Side-chain swaps in a minibinder against nucleotide pyrophosphohydrolase

The target is a nucleotide pyrophosphohydrolase: MDIRQQQNELMDSIIDYLPKLIVGVSDAVSNYQSGQEGKANELMIDIVDGLKWLSEALTLTISIQKDPIDLSELHEHFNEMISAYENTDYVLLGDILEYEILPILEKWNEKLAV

The starting binder is: SMEFVIKLIKLQIKIKKREGAPEKQIADAEEELEVAYAAQQGMSLEDSLAYALKTGKESERNLLERLNQ

In silico complex, binder last:
């Protein structure tokens, strides 16, 4: 499979995956806000994996993106997310997911749909 | 950028340890961290694309399984 074909397939995967990641982040927010922190923390395993994968996938497909996504929009908030989790500050973690990370993912999802 | 990939792998390891994930899952994640450090030295684009295509399907499946619980 040539590189351009791999990039096109990876972009298709991003478009398919990103809405599901958004649902996952939304569910984690709801669980943190309702005191179900154990459930939210289990979701975080898969959310972090998805954010890691998405960052790599968007980097690898930058040359075929019509309006390239700026990963730096999200990377600043990764540090805040990591720190909040490490400090067991789940109120802050839920806020970072809801007000910082989720809106950026939603913007990217709309951008990729065009 | 590999810097944030490495940071997220480290976070994932910490979450797995706190949540009591099986030792194999933790060891696999620690191996992934070692691979990520090595990849900063230049994994080929073709290999990186192939890896991302494979791992994306696995990551999506795991997320959906978690959401259906």
């Amino acid at each position: 499979m040539d590189i351009r074909q791999q990039q096109n397939e990876l972009m298709d995967s991003i478009i398919d995956y990103l809405p599901k990641l958004i649902v996952g982040v939304s569910d984690a927010v709801s669980n943190y806000q309702s005191g179900q922190e154990g459930k939210a923390n289990e979701l975080m395993i898969d959310i972090v994996d998805g954010l890691k994968w998405l960052s790599e996938a968007l980097t690898l497909t930058i040359s075929i993106q019509k309006d390239p996504i700026d990963l730096s929009e999200l990377h600043e908030h990764f540090n805040e997310m990591i720190s909040a989790y490490e400090n067991t500050d789940y109120v802050l973690l839920g806020d970072i997911l809801e007000y910082e990370i989720l809106p950026i993912l939603e913007k990217w999802n709309e951008k990729l749909a065009v | 950028s590999m810097e944030f990939v490495i940071k997220l792998i480290k976070l994932q390891i910490k979450i797995k340890k706190r949540e009591g994930a099986p030792e194999k899952q933790i060891a696999d994640a620690e191996e992934e961290l070692e691979v990520a450090y090595a990849a900063q030295q230049g994994m080929s684009l073709e290999d990186s694309l192939a890896y991302a295509l494979k791992t994306g399907k696995e990551s999506e499946r795991n997320l959906l399984e978690r959401l259906n619980q």

All structures and binding outcomes here are computed predictions rather than measurements.

Q: The starting binder is the first parent, the best design so far. Its I15 rests against target M44, I45 and Y85. Is the I15Y variant predicted to bind more tightly?

A: No, binding is probably weaker, so the parent stays. Tyrosine keeps those neighbours and adds target N41 and V48, but binder L11 loses target Y85. The larger ring may crowd the patch.

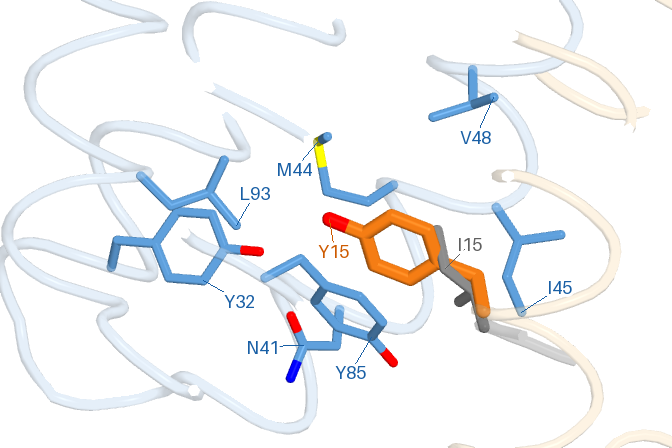
I15Y, with the old side chain in gray, the new one in orange and target residues, including M44, I45 and Y85, in blue. Each close-up shows one of several predicted models, with close polar atoms joined by dashes; the text follows the consensus of the predictions, so the two can differ.

Q: Binder A52 touches target L10 and makes a backbone hydrogen bond to W53, while binder L63 lies against target K20, L21 and D46. How does A52E+L63P affect the modelled bound state?

A: It is destabilised. E52 gains contact with target E56 and L60, putting two negative charges close together, and P63 retains only D46. Charge repulsion and a proline within a helix are both plausible causes.

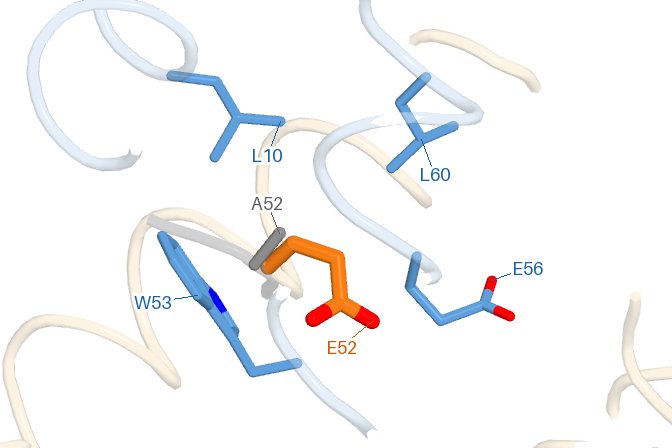
A52E among target L10, W53, E56 and L60.

Q: Binder A52 sits by target L10 and W53, and binder T55 just grazes W53. Does A52L+T55F help or harm predicted binding?

A: It harms. L52 reaches target E56 and L60, and F55 only brushes D49 and W53. Nearby, binder S48 loses target L60 and binder L49 loses target I3. Added bulk may lift this stretch of helix, though either swap could be responsible.

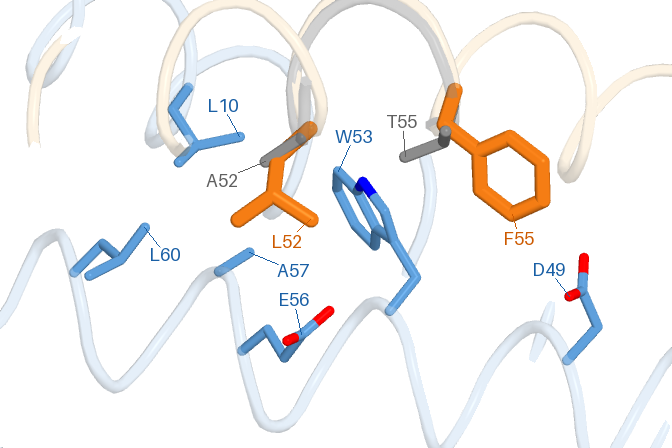
A52L+T55F with target L10, D49, W53, E56 and L60.

Q: Is predicted binding lower or higher after L63Q, which replaces the leucine meeting target K20, L21 and D46?

A: Lower. Glutamine finds no lasting contact, and binder E60 loses its salt bridge to target K20. A polar amide seems a poor substitute for leucine beside L21 and the hydrocarbon stem of K20.

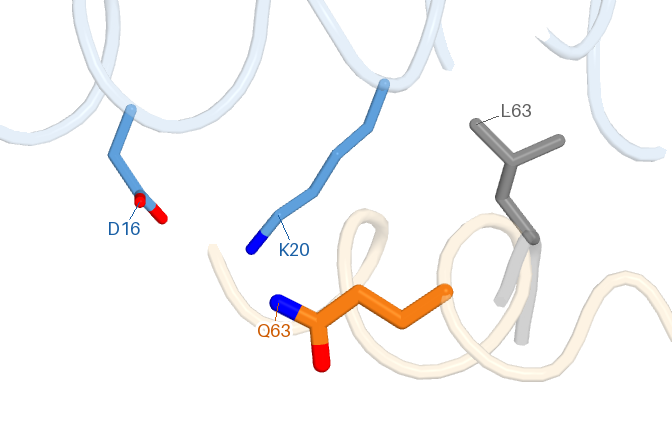
L63Q near target D16 and K20, with the old binder laid onto the new pose.

Q: Binder S48 touches target L60. Is the S48V variant expected to bind more tightly than the parent?

A: No, predicted binding is weaker. Valine touches the same leucine, and the contacts do not explain the loss.

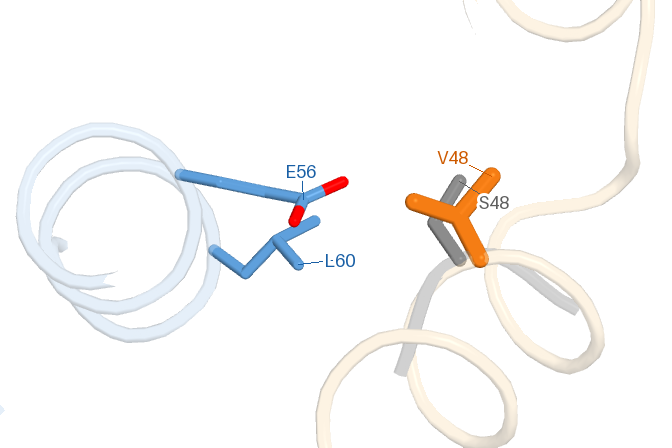
S48V beside target E56 and L60.

Q: L63G removes the side chain lying against target K20, L21 and D46. How would you characterise its impact on the bound state?

A: The modelled complex is destabilised. Glycine holds no steady contact, and the salt bridge from binder E60 to target K20 disappears again. Alongside the glutamine and proline variants, this suggests that leucine's hydrophobic bulk seats this end of the third helix.

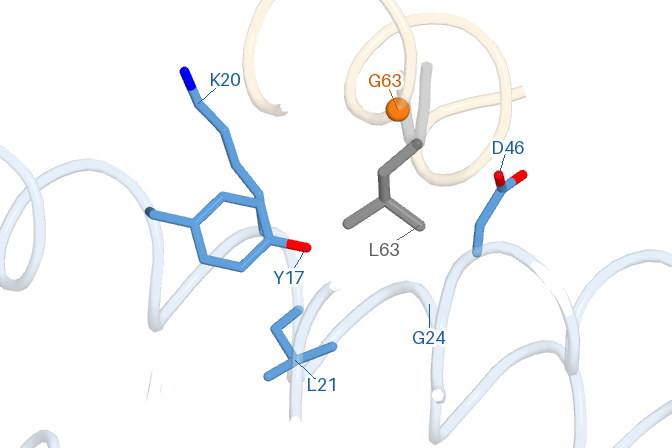
L63G with target Y17, K20, L21 and D46.

Q: Binder R66 leans on target E42 and L43, forms salt bridges with E42 and D46, and hydrogen-bonds to the E42 backbone. Plainly, does R66I help or harm?

A: Neither, really, in the prediction, and the parent stays. Isoleucine gives up the polar links but still touches E42 and L43. Covering this surface may matter more than pairing its charges.

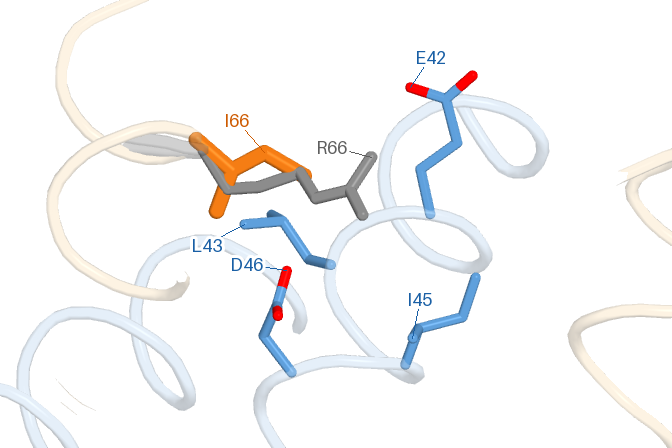
R66I against target E42, L43 and D46.

Q: Binder K7 hydrogen-bonds to target N79. Is computed binding lower or higher after K7T?

A: Lower. Threonine only skims target N79 and I82, probably because it is too short to make the hydrogen bond.

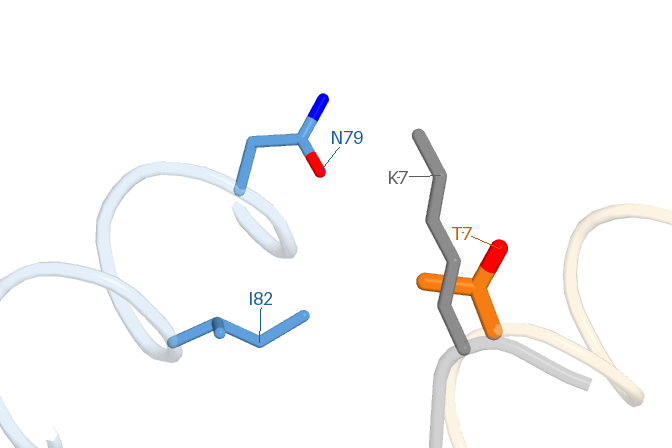
K7T near target N79 and I82.

Q: Binder E58 has no stable contact with the target. Is the E58R variant predicted to bind more tightly than the parent?

A: Yes, far more tightly, and it becomes the parent. R58 has no stable contact either. Elsewhere, binder I15, E46 and L67 gain target V48, Q6 and V23 respectively, while some contacts with target E86 lapse. Reversing the charge may suit the acidic surface around target D49, but no direct contact explains so large a gain.

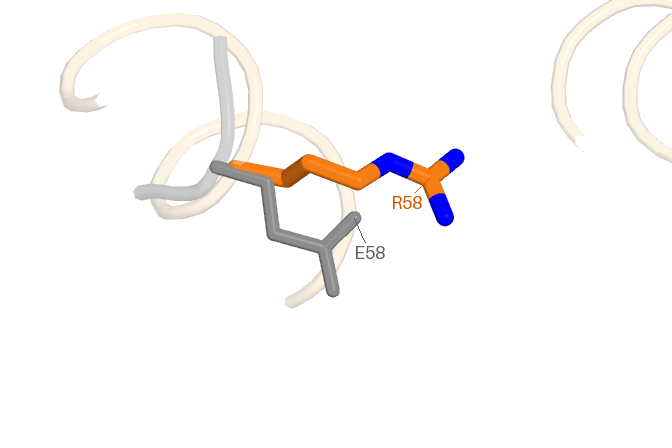
E58R, with no target residue close enough to be drawn.

Q: Binder E32 forms a salt bridge with target K52 while lying near the like charge of D49. What does E32T do to the modelled bound state?

A: It is strongly destabilised. Threonine makes no lasting contact, and binder I15 and L67 lose target V48 and V23. The salt bridge appears to be worth much more than any relief from repulsion.

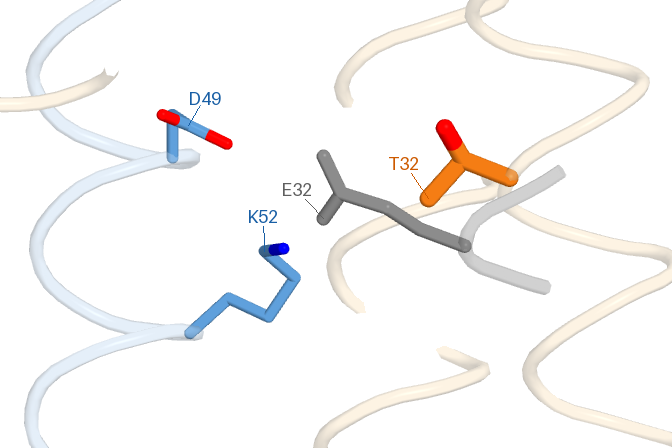
E32T with target D49 and K52.

Q: Binder E19 rests on target N41 and I45. Does E19D help or harm predicted binding?

A: It harms, by a large margin. Aspartate loses both contacts, and binder R18 lets go of target Y85. The charge is unchanged, so the trouble may come from holding the carboxylate closer to the backbone.

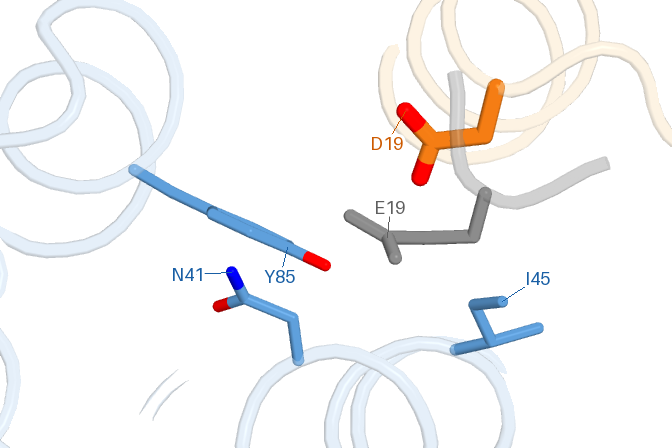
E19D near target N41, I45 and Y85.

Q: Binder E46 makes a backbone hydrogen bond to target Q6, and binder L67 meets target V23 and D27. Is expected binding lower or higher after E46T+L67V?

A: Lower. T46 adds a side-chain hydrogen bond to Q6, but V67 only grazes target V23, G24, D27 and L43. Losing leucine's reach may outweigh the new bond, although neither swap is tested alone.

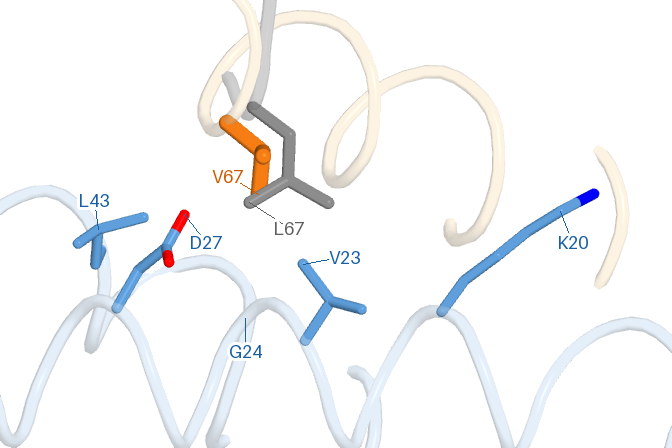
L67V with target V23, G24, D27 and L43.

Q: Binder L8 nestles among target V48, L51, K52 and F78. Does the L8R variant bind more tightly than the parent in the prediction?

A: No, predicted binding is far weaker. Arginine finds no steady partner, and binder F4, V5 and K7 lose contacts too. A largely hydrophobic pocket edged by a lysine probably cannot accommodate a long, positively charged side chain.

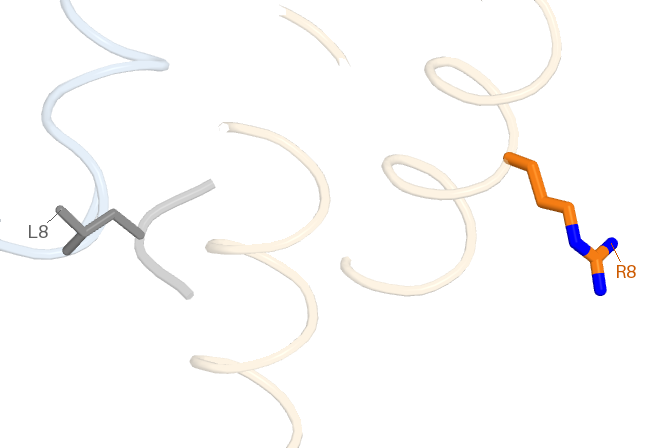
L8R, with the old binder laid onto the new pose and no target residue close enough to be drawn.

Q: Binder F4 lies against target H75 and F78, and binder E32 pairs with target K52 near D49. How would you characterise the impact of F4T+E32D on the bound state?

A: The modelled complex is stabilised, and both swaps pass into the parent. T4 and D32 keep their predecessors' partners. Binder L53 gains target Q6, and binder R58 now forms a salt bridge with target D49, despite also nearing the positive K52. The smaller side chains may let the helices settle better, but neither can take the credit alone.

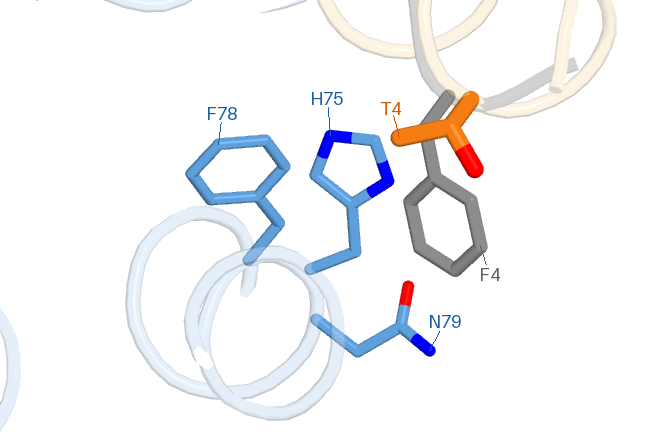
F4T beside target H75, F78 and N79.

Q: Binder K16 touches target I45. Put plainly, does K16A help or harm predicted binding?

A: It helps, and this variant becomes the parent. Alanine still touches I45. Binder Q12 gains contact with I45 while losing its hydrogen bond to target D49, and binder Q25 gains one to target D46. A small nonpolar group plausibly suits the isoleucine better than a long, charged one.

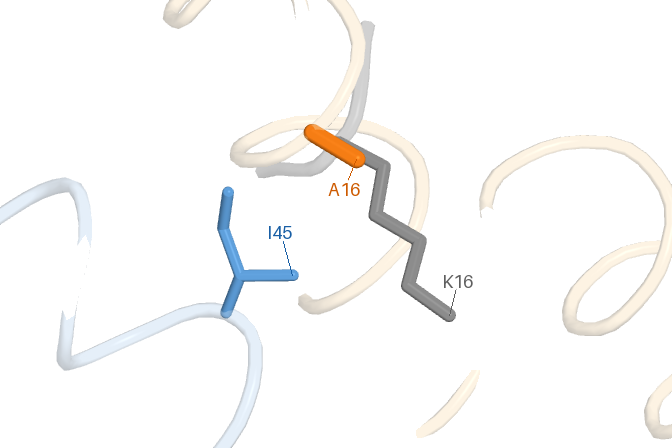
K16A next to target I45.

Q: Binder E19 lies on target N41 and I45, close to the like charge of E42. Is computed binding lower or higher after E19Q?

A: Neither; it is essentially the same, and the parent stays. Glutamine keeps both contacts, touches E42 and hydrogen-bonds to the backbone of target G38. The negative charge seems dispensable here.

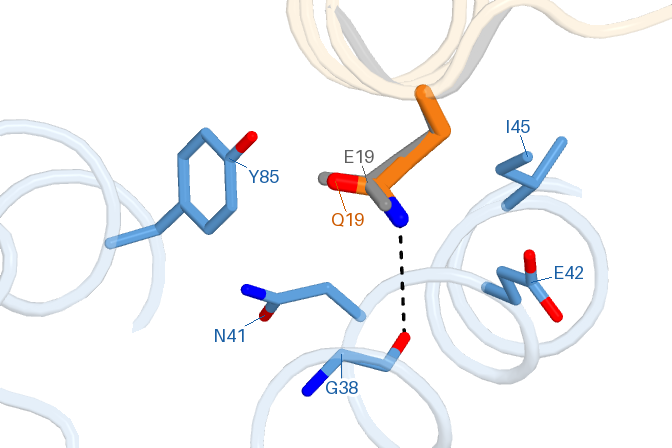
E19Q among target G38, N41, E42 and I45.

Q: Binder E19 contacts target N41 and I45, and binder S59 hydrogen-bonds to target D49. Is the E19S+S59D variant predicted to bind more tightly?

A: No, predicted binding is essentially unchanged, and neither swap is kept. S19 only brushes its neighbours, and D59 trades the hydrogen bond for a like charge near D49. New contacts from binder K14 to target Y85 and binder Q25 to target I45 may compensate. Since serine is tolerated here, short reach alone seems insufficient to explain E19D, though that variant has a different parent.

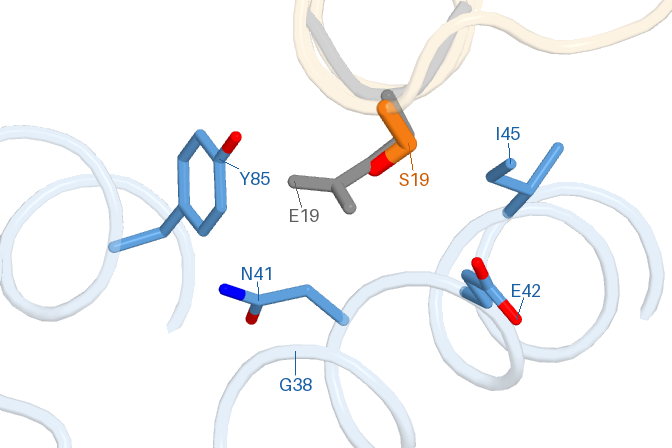
E19S with target N41, E42 and I45.

Q: K7R replaces the lysine that hydrogen-bonds to target N79. What is its impact on the modelled bound state?

A: It is essentially unaltered, so lysine stays. Arginine keeps the bond and also rests on target I82. Taken with K7T, this suggests that the position needs a donor long enough to reach N79.

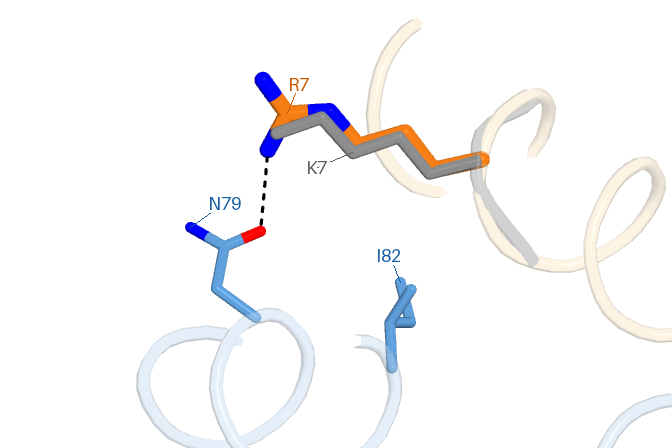
K7R beside target N79 and I82.

Q: Binder Q12 sits against target I45, V48 and D49. Does Q12M help or harm expected binding?

A: Neither, really, and glutamine stays. Methionine covers the same residues, while binder A16 loses I45. With the hydrogen bond to D49 already absent in this parent, a similar size may be enough.

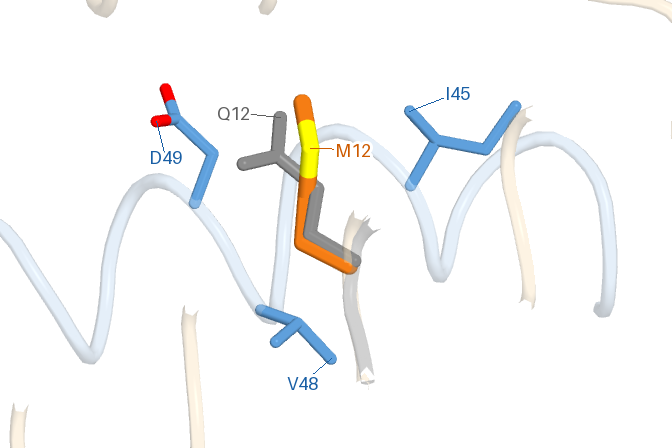
Q12M against target I45, V48 and D49.

The best design overall carries F4T+K16A+E32D+E58R. It is predicted to bind far better than the start, with a confidently modelled interface.

Its sequence is: SMETVIKLIKLQIKIAKREGAPEKQIADAEEDLEVAYAAQQGMSLEDSLAYALKTGKRSERNLLERLNQ

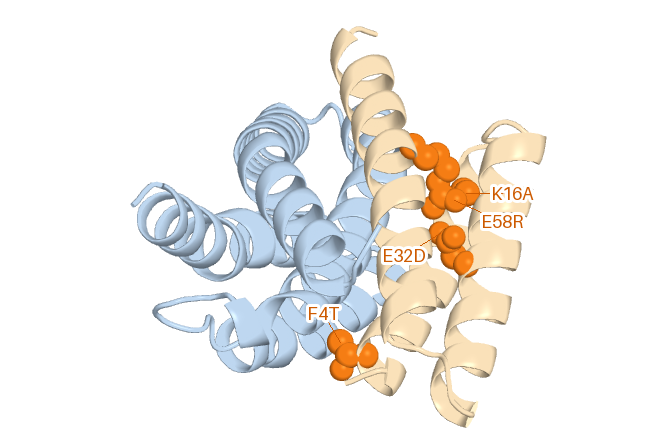
The whole final complex, with the target in pale blue, the binder in pale orange and the side chains that differ from the start as orange spheres.

For this target, the predictions favor hydrophobic anchors on the binder's first and third helices. L8 fills the pocket formed by target V48, L51, K52 and F78, and L63 lies against target Y17, K20, L21 and D46. Isoleucine is probably preferable to tyrosine at binder position 15, and paired swaps give weaker support for keeping a small A52 and a full-length L67.

Around these anchors, they favor an acid at binder position 32 to pair with target K52, lysine or arginine at 7 to reach target N79, arginine over glutamate at 58 near target D49, and alanine over lysine at 16 beside target I45. Binder T4 is supported only in company with D32. There is some freedom at binder positions 12, 19 and 66, which accept methionine, glutamine and isoleucine respectively.

The predictions argue against putting arginine at binder position 8, making 63 polar or stripping its side chain, and placing threonine at 7 or 32, aspartate at 19 or valine at 48. Extra contacts from a bulkier side chain do not guarantee better predicted binding, particularly when its neighbours lose theirs.